Side-chain changes in a nanobody directed at a plasmid maintenance killer protein

The target is a plasmid maintenance system killer family protein from Enterobacteriaceae: MIHSFEEKNLEQLFTSGKSQSGLPTDITNSLKRALNELHAAGSEADLIRLKSRNYEKIHHTRLRERERAGDMSSIRVSSKYRLLFTWANGGANRVKLTAHAHA

The starting binder is a nanobody (VHH): EVQLQASGGGLVQAGGSLRLSCAASGSNFYIVLMAWYRQSPGKERELVAKSFLFSTEYADSVKGRFTISNDAAKNTVDLQMNSLKPEDTAVYYCNAEVIVYRGGRYVYDDVWGQGTQVTVSS

This is the structural model for those sequences.
Amino acid sequence: MIHSFEEKNLEQLFTSGKSQSGLPTDITNSLKRALNELHAAGSEADLIRLKSRNYEKIHHTRLRERERAGDMSSIRVSSKYRLLFTWANGGANRVKLTAHAHA
Amino acid sequence: EVQLQASGGGLVQAGGSLRLSCAASGSNFYIVLMAWYRQSPGKERELVAKSFLFSTEYADSVKGRFTISNDAAKNTVDLQMNSLKPEDTAVYYCNAEVIVYRGGRYVYDDVWGQGTQVTVSS
């Protein structure tokens, strides 16, 4: 279950189902499906079973950041984009979109 | 591994404008956010502006005058500073929070650029 978003455009896409200015238009359908799957998940085990989403734990280099942020996780939206979130209290918190940096 | 290169500082008269730029470089990383901080003598470093991929946050003292923007194709973040005031005088630092592949796993890391001086004369 999604508890909160870091980015307002993602929240508006999720709640309205309508394309949002500022979001990549070429991934809108995949992004909506990924958000719906994230919302339907009752545990991180449900996300791990979605093999196409390539669930990954994100490790921290510093203890303070780990304590502040909690355990972070990501799921794949496309070859370039991932959803990043903190799993706590039975849901995904501060959901945001990240992009692979071009080499 | 991930490095930040900042540019664009200098001296300007009050009411003037400057544009800061910061470029991230490295191999196989994701950018979560990029930000500008500043530090005046005798004060703590403070957030000026923060840019996630599609959202932004500003310190109250710069709202309406500064604009942060990112270019994901170039791995850059810019800070357009308009209507500059003497109190904007500070060393400005670029910051990025990244996910990097290291040692067989993804690691969240916090990276800082070298400071660039901005001086606003009255």

The site includes the target's C-terminal strand, from Lys96 to His100, and several loops. The nanobody's CDR1 makes backbone hydrogen bonds with target Ala99 and Ala101. CDR2 lies against the same strand and reaches target Glu7 and Leu23, while CDR3 follows the target loop from Glu56 to Thr61, pairing with the backbone of His59. Residues are numbered sequentially along each chain, without an antibody numbering scheme.

All structures and outcomes here are computed predictions, and none has been measured. Each design is made from the best one so far, the incumbent, and compared with it. Changed residues always belong to the nanobody.

The first design is F29Y/L53Y/Y106R. Phe29 in CDR1 rests on target Ala101, Leu53 in CDR2 on target Tyr81, Leu97, Thr98 and Ala99, and Tyr106 in CDR3 on target Glu56 and Ile58. Computed binding goes down sharply, and no reliable placement of the nanobody emerges. Tyrosine may be too bulky for position 53, but with all three loops altered the cause cannot be assigned.

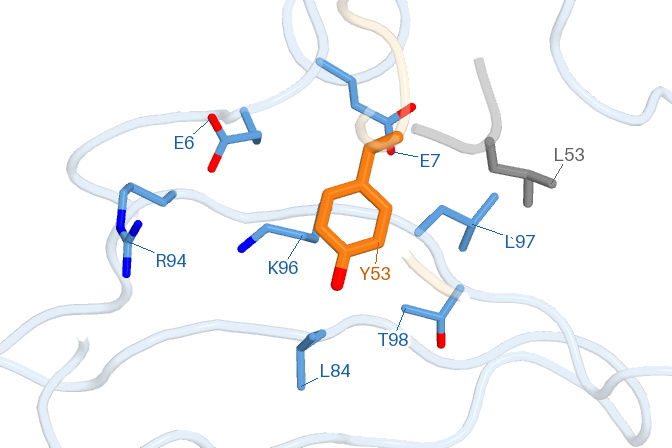
L53Y is overlaid on the earlier pose near target Lys96, Leu97 and Thr98, with the old side chain gray, the new one orange and target residues blue. The close-ups each come from a single predicted structure, whose polar contacts are dashed; a bond that most other predictions lack is treated as absent in the text.

D109T removes a negative charge from CDR3, where Asp109 only grazes target Thr61. Predicted binding is about the same, and the starting design stays. Threonine is equally marginal, which suggests that this side chain contributes little, although a hydrogen bond appears elsewhere between the backbone of binder Ile31 and target Thr98.

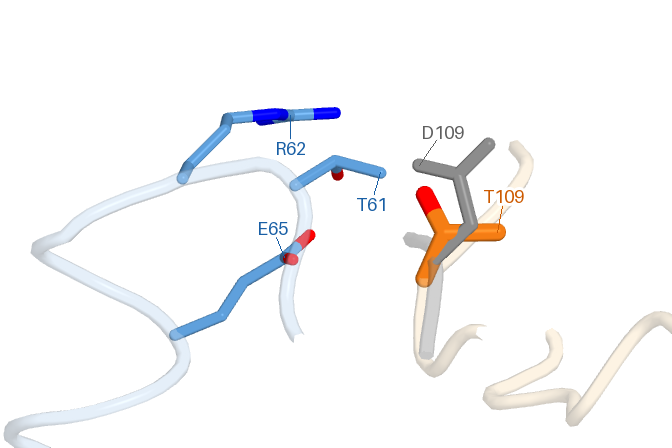
D109T is shown beside target Thr61, Arg62 and Glu65.

R102E/R105G/Y108F alters three CDR3 residues. Arg102 has no lasting partner, Arg105 leans on target His59, and Tyr108 lies against target Ile58, His60 and Met72. The combination is expected to reduce affinity and is dropped. Gly105 loses the histidine contact and Phe108 leaves Ile58, while Glu102 remains free. These losses may outweigh new backbone bonding to target Thr61 and a salt bridge from binder Asp109 to target Arg62, though the reduced positive charge could also matter.

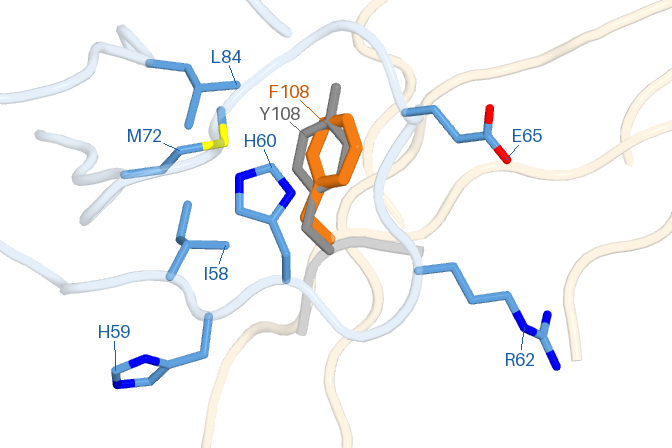
Y108F is shown among target Ile58, His59, His60 and Met72.

L53D/F54L/Y108L changes Leu53 on the target's C-terminal strand, Tyr108 beside target Met72, and CDR2 residue Phe54, which touches target Gly22, Leu23, Pro24 and Leu97. This design is predicted to bind far more weakly, and its bound arrangement is uncertain. Placing a carboxylate on the largely nonpolar surface under position 53 is a plausible cost, but it is not separated from the loss of two aromatic rings.

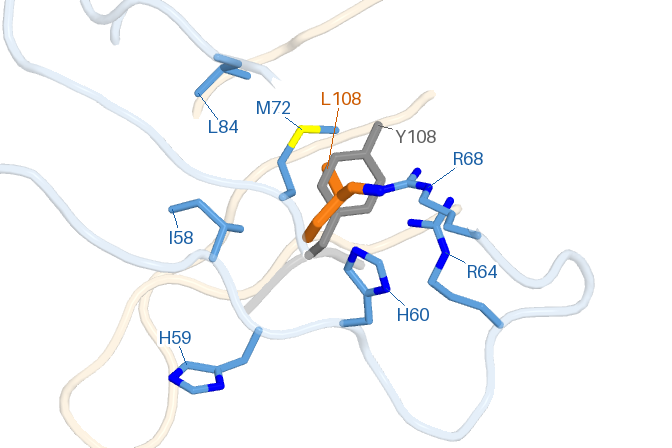
Y108L is shown with target Ile58, His60, Met72 and Leu84.

In F54L/Y106F/V107E, the residues replaced are Phe54 against the target's Leu23 loop, Tyr106 against target Glu56 and Ile58, and Val107 against target Thr61. Computed binding goes up, and all three changes pass into a new incumbent. Leu54 keeps target Leu23 and Leu97 and trades Gly22 and Pro24 for packing with Glu7 and Leu10. Phe106 adds target Arg82, Glu107 stays on Thr61, and binder Asp110 forms a salt bridge with target Arg64, although binder Ile99 leaves target Leu84. A branched side chain at 54 may fit the target's cluster of leucines better than a flat ring, but the gain belongs to the set.

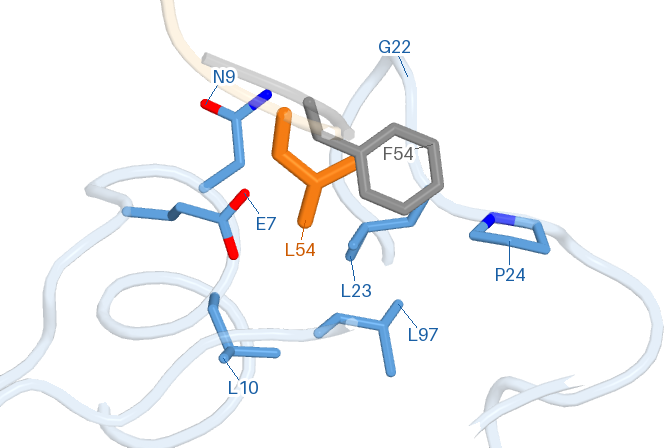
F54L is shown among target Glu7, Leu10, Leu23 and Leu97.

L54G removes the side chain that now meets target Glu7, Leu10, Leu23 and Leu97. The design is predicted to bind more weakly, so leucine is retained. Gly54 makes backbone hydrogen bonds to target Glu7 and Asn9, but the packing disappears, as do the bond from binder Leu53 to Glu7 and the Asp110 salt bridge. Backbone bonding apparently cannot replace the burial of nonpolar surface, and glycine may also loosen the loop.

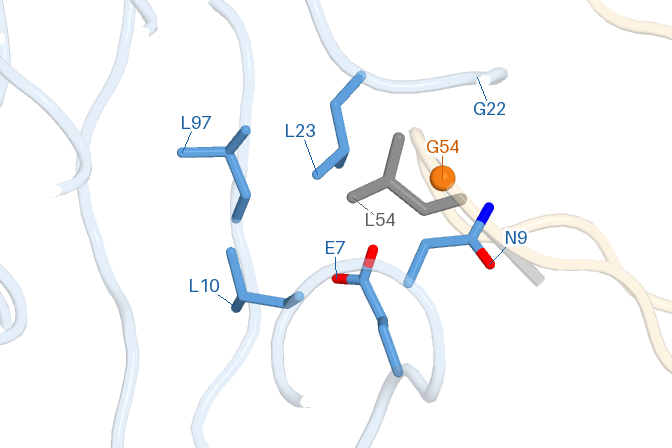
L54G is shown with target Glu7, Asn9, Leu10 and Leu23.

L53R puts a long, positively charged side chain where leucine touches target Tyr81, Leu97 and Ala99. The change is expected to reduce affinity greatly, and it leaves no dependable model of the complex. Since it is made alone, it identifies position 53 as sensitive. Arginine is probably too long for this site and too costly to strip of water.

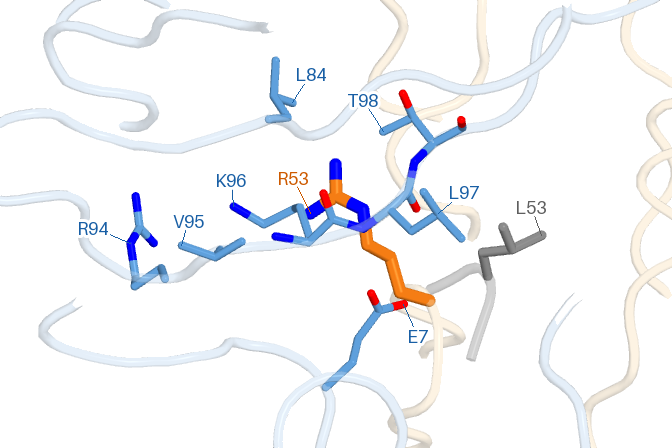
L53R is overlaid on the earlier pose near target Glu7, Lys96, Leu97 and Thr98.

E97V replaces the binder's Glu97, at the base of CDR3, which forms a salt bridge with target Arg68. Computed binding goes down steeply, and glutamate stays. Valine finds no stable partner on the target, and framework Asn75 loses its hydrogen bond to target His102, although binder Ile99 regains target Leu84. The lost charge pair may contribute, but the glutamate could also help to hold CDR3 in shape.

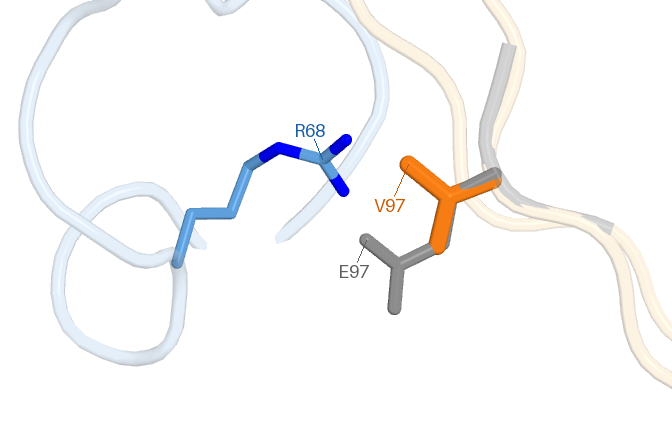
E97V is shown beside target Arg68.

L53S/L54Q/Y108R introduces polar or charged groups at three positions. Leu53 sits on target Tyr81, Leu97 and Ala99, Leu54 in the target's leucine cluster, and Tyr108 against target Ile58, His60, Glu65 and Met72. Much weaker binding is predicted, with no trustworthy structure from which to read contacts. Loss of hydrophobic packing in both CDR2 and CDR3 is a likely explanation.

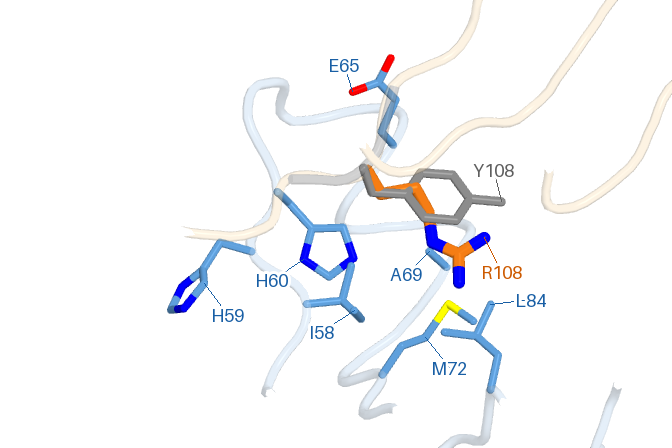
Y108R is overlaid on the earlier pose among target Ile58, His60, Glu65 and Met72.

L53V shortens the side chain on target Tyr81, Leu97 and Ala99 while keeping it nonpolar. This design is predicted to bind more tightly and becomes the incumbent. Valine holds those partners and adds target Thr98. Nearby, binder Ser55 gains hydrogen bonds to target Glu7 and the backbone of Lys8, and binder Val32 reaches target Lys96, while Leu54's packing with Glu7 and the Asp110 salt bridge lapse. The compact, β-branched residue may let CDR2 settle more closely onto the target.

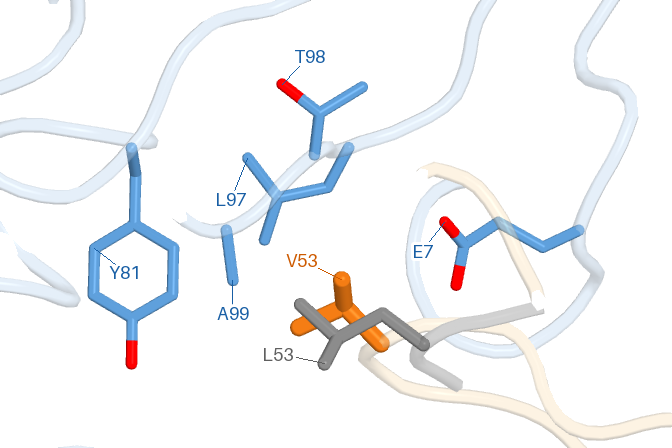
L53V is shown against target Tyr81, Leu97, Thr98 and Ala99.

R105G/E107R/Y108F falls within CDR3, where Arg105 rests on target His59, Glu107 now only brushes target Ile58 and His59, and Tyr108 contacts target Ile58, Met72 and Leu84. Computed binding holds roughly level, and the changes are not kept. Gly105 loses contact, but Arg107 lies on His59 and Thr61 of the target, perhaps compensating. Phe108 keeps the backbone bond to His59 and meets target His60, Glu65, Ala69 and Met72, so the tyrosine hydroxyl seems dispensable in this setting.

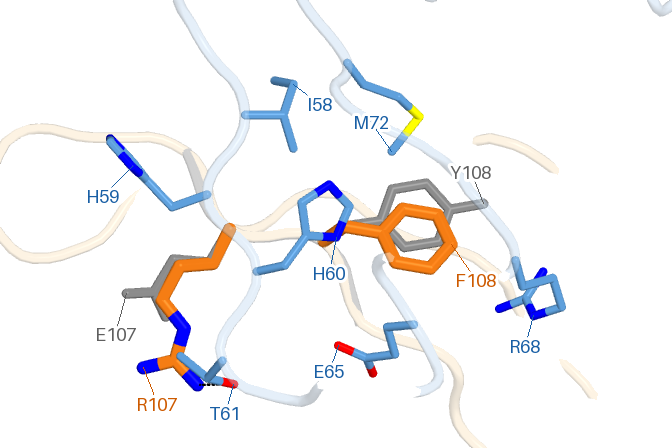
Y108F and E107R are shown with target His59, His60, Thr61 and Met72.

E97K/F106L/D110Y replaces two acidic binder residues, neither in persistent contact with the target in this incumbent, together with Phe106, which covers target Glu56, Ile58 and Arg82. The set is expected to reduce affinity severely. Leu106 retains only Ile58 and the backbone bond to target His59, Lys97 skims target Glu67, and Tyr110 meets target Glu65. Reduced packing at 106 may matter. A second large loss involving Glu97 also hints at a role beyond direct contact, though this design does not isolate it.

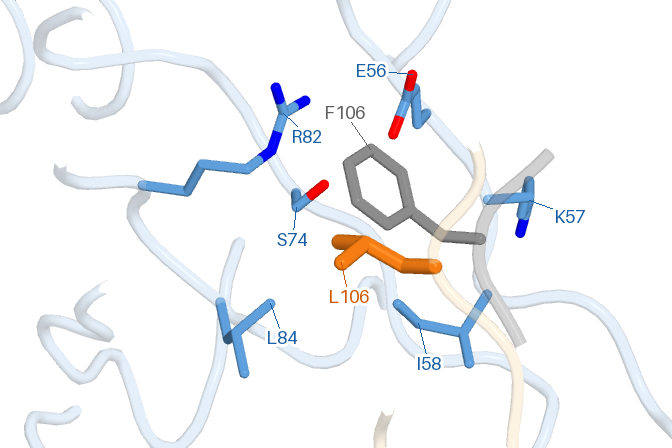
F106L is shown near target Glu56, Ile58 and Arg82.

R105Y exchanges the arginine lying on target His59 for an aromatic residue. Predicted affinity hardly moves, and the incumbent stands. Tyrosine lies on the same histidine, which suggests that this contact does not depend on a positive charge.

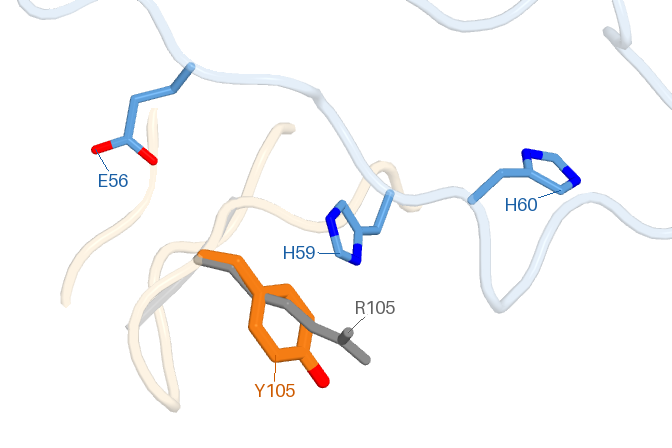
R105Y is shown beside target Glu56, His59 and His60.

I31L moves the branch point of a CDR1 residue that touches target Ala101 and pairs through its backbone with target Ala99. Computed binding is essentially unchanged, so isoleucine stays. Leucine preserves the hydrogen bond but loses the Ala101 contact, which therefore appears to be worth little.

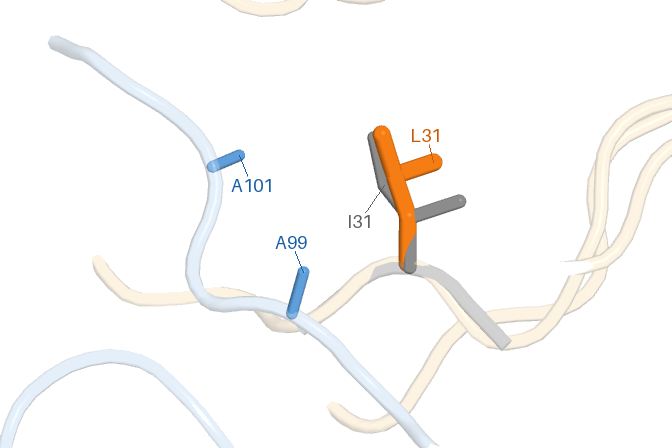
I31L is shown with target Ala99 and Ala101.

L54K/F106Y/Y108A alters Leu54 on target Leu10, Leu23 and Leu97, Phe106 on target Glu56, Ile58 and Arg82, and Tyr108 on target Ile58, Met72 and Leu84. The design is predicted to bind much more weakly, and its position on the target cannot be resolved. A charge among the leucines and the removal of the ring at 108 are both credible causes.

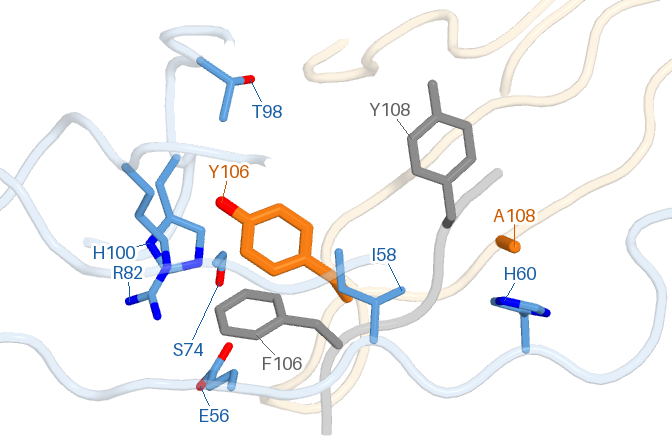
Y108A and F106Y are shown near target Glu56, Ile58, His60 and Arg82.

F106Y alone restores the original hydroxyl to the ring over target Glu56, Ile58 and Arg82. No appreciable effect on affinity is expected, and Phe106 is retained. Tyrosine gives up Arg82 but keeps the other partners and the backbone bond to target His59. Either ring seems to serve, which suggests that the preceding loss arose at 54 or 108, and that the gain from F54L/Y106F/V107E owed little to position 106.

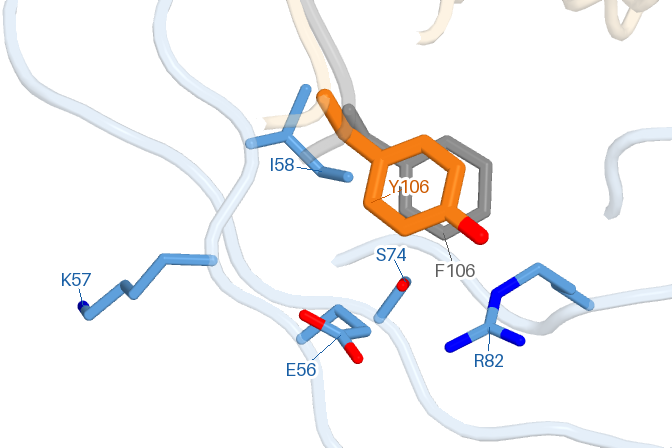
F106Y is shown with target Glu56, Lys57, Ile58 and Arg82.

I31T puts a smaller, polar residue in place of the isoleucine beside target Ala99 and Ala101. Computed binding stays about where it was, and the change is not adopted. Like leucine, threonine keeps the backbone pairing with Ala99 without packing against Ala101, so this position probably contributes mainly through its backbone.

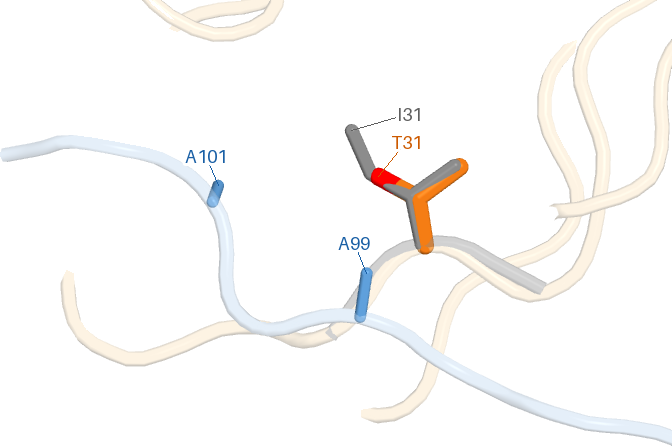
I31T is shown beside target Ala99 and Ala101.

I31V/V53A/F106Y trims Ile31, next to target Ala99 and Ala101, and Val53, on target Tyr81 and the C-terminal strand, and adds a hydroxyl to Phe106 over target Ile58. Computed binding goes down, and the nanobody shifts on its target. Ala53 keeps only target Thr98 and Ala99, Tyr106 moves to target His102, and CDR1 loses its hydrogen bonds to target Ala99, His100 and Ala101. Because F106Y and other changes at 31 are tolerated singly, alanine may be too small to seat CDR2, although a joint effect is possible.

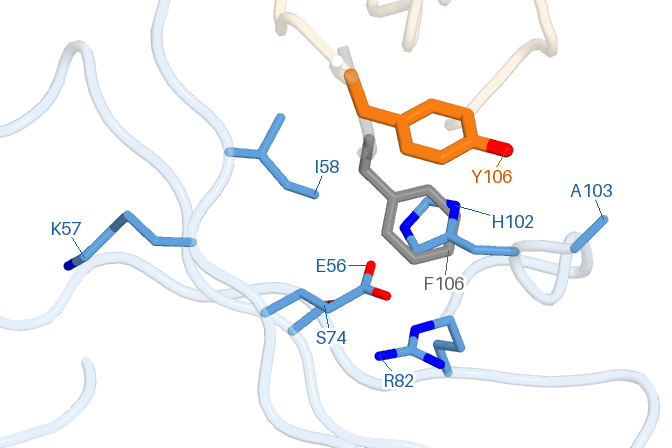
F106Y is shown with target Glu56, Ile58, Arg82 and His102.

The best design overall carries L53V/F54L/Y106F/V107E and is predicted to bind far more tightly than the starting nanobody. Its sequence is: EVQLQASGGGLVQAGGSLRLSCAASGSNFYIVLMAWYRQSPGKERELVAKSFVLSTEYADSVKGRFTISNDAAKNTVDLQMNSLKPEDTAVYYCNAEVIVYRGGRFEYDDVWGQGTQVTVSS

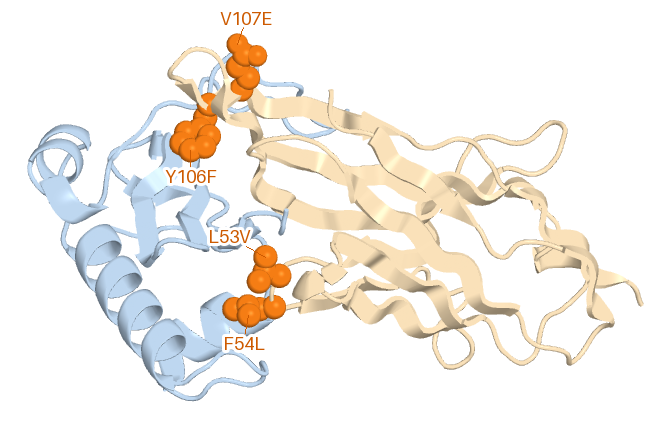
The final complex is shown with the target pale blue, the nanobody pale orange and the side chains changed by L53V/F54L/Y106F/V107E as orange spheres.

The predictions favor a binder with two neighboring aliphatic residues in CDR2. Position 53 does best with valine against target Tyr81 and Leu97 to Ala99, and position 54 with leucine among target Leu10, Leu23 and Leu97, while binder Ser55 supplies hydrogen bonds alongside them. In CDR3, the favored designs have aromatic residues at 106 and 108 around target Ile58, with their backbones paired to target His59, and they retain the binder's Glu97. CDR1 keeps its backbone pairing with target Ala99 and Ala101, and there is some freedom in the side chains at binder positions 31, 105, 107 and 109.

The clearest changes to avoid are arginine at 53, glycine at 54 and valine at 97, each of which lowers computed binding on its own. Evidence from combined changes, which is less certain, also argues against bulky, polar or very small residues at 53, polar or charged residues at 54, lysine at 97, and the loss of either aromatic ring at 106 or 108.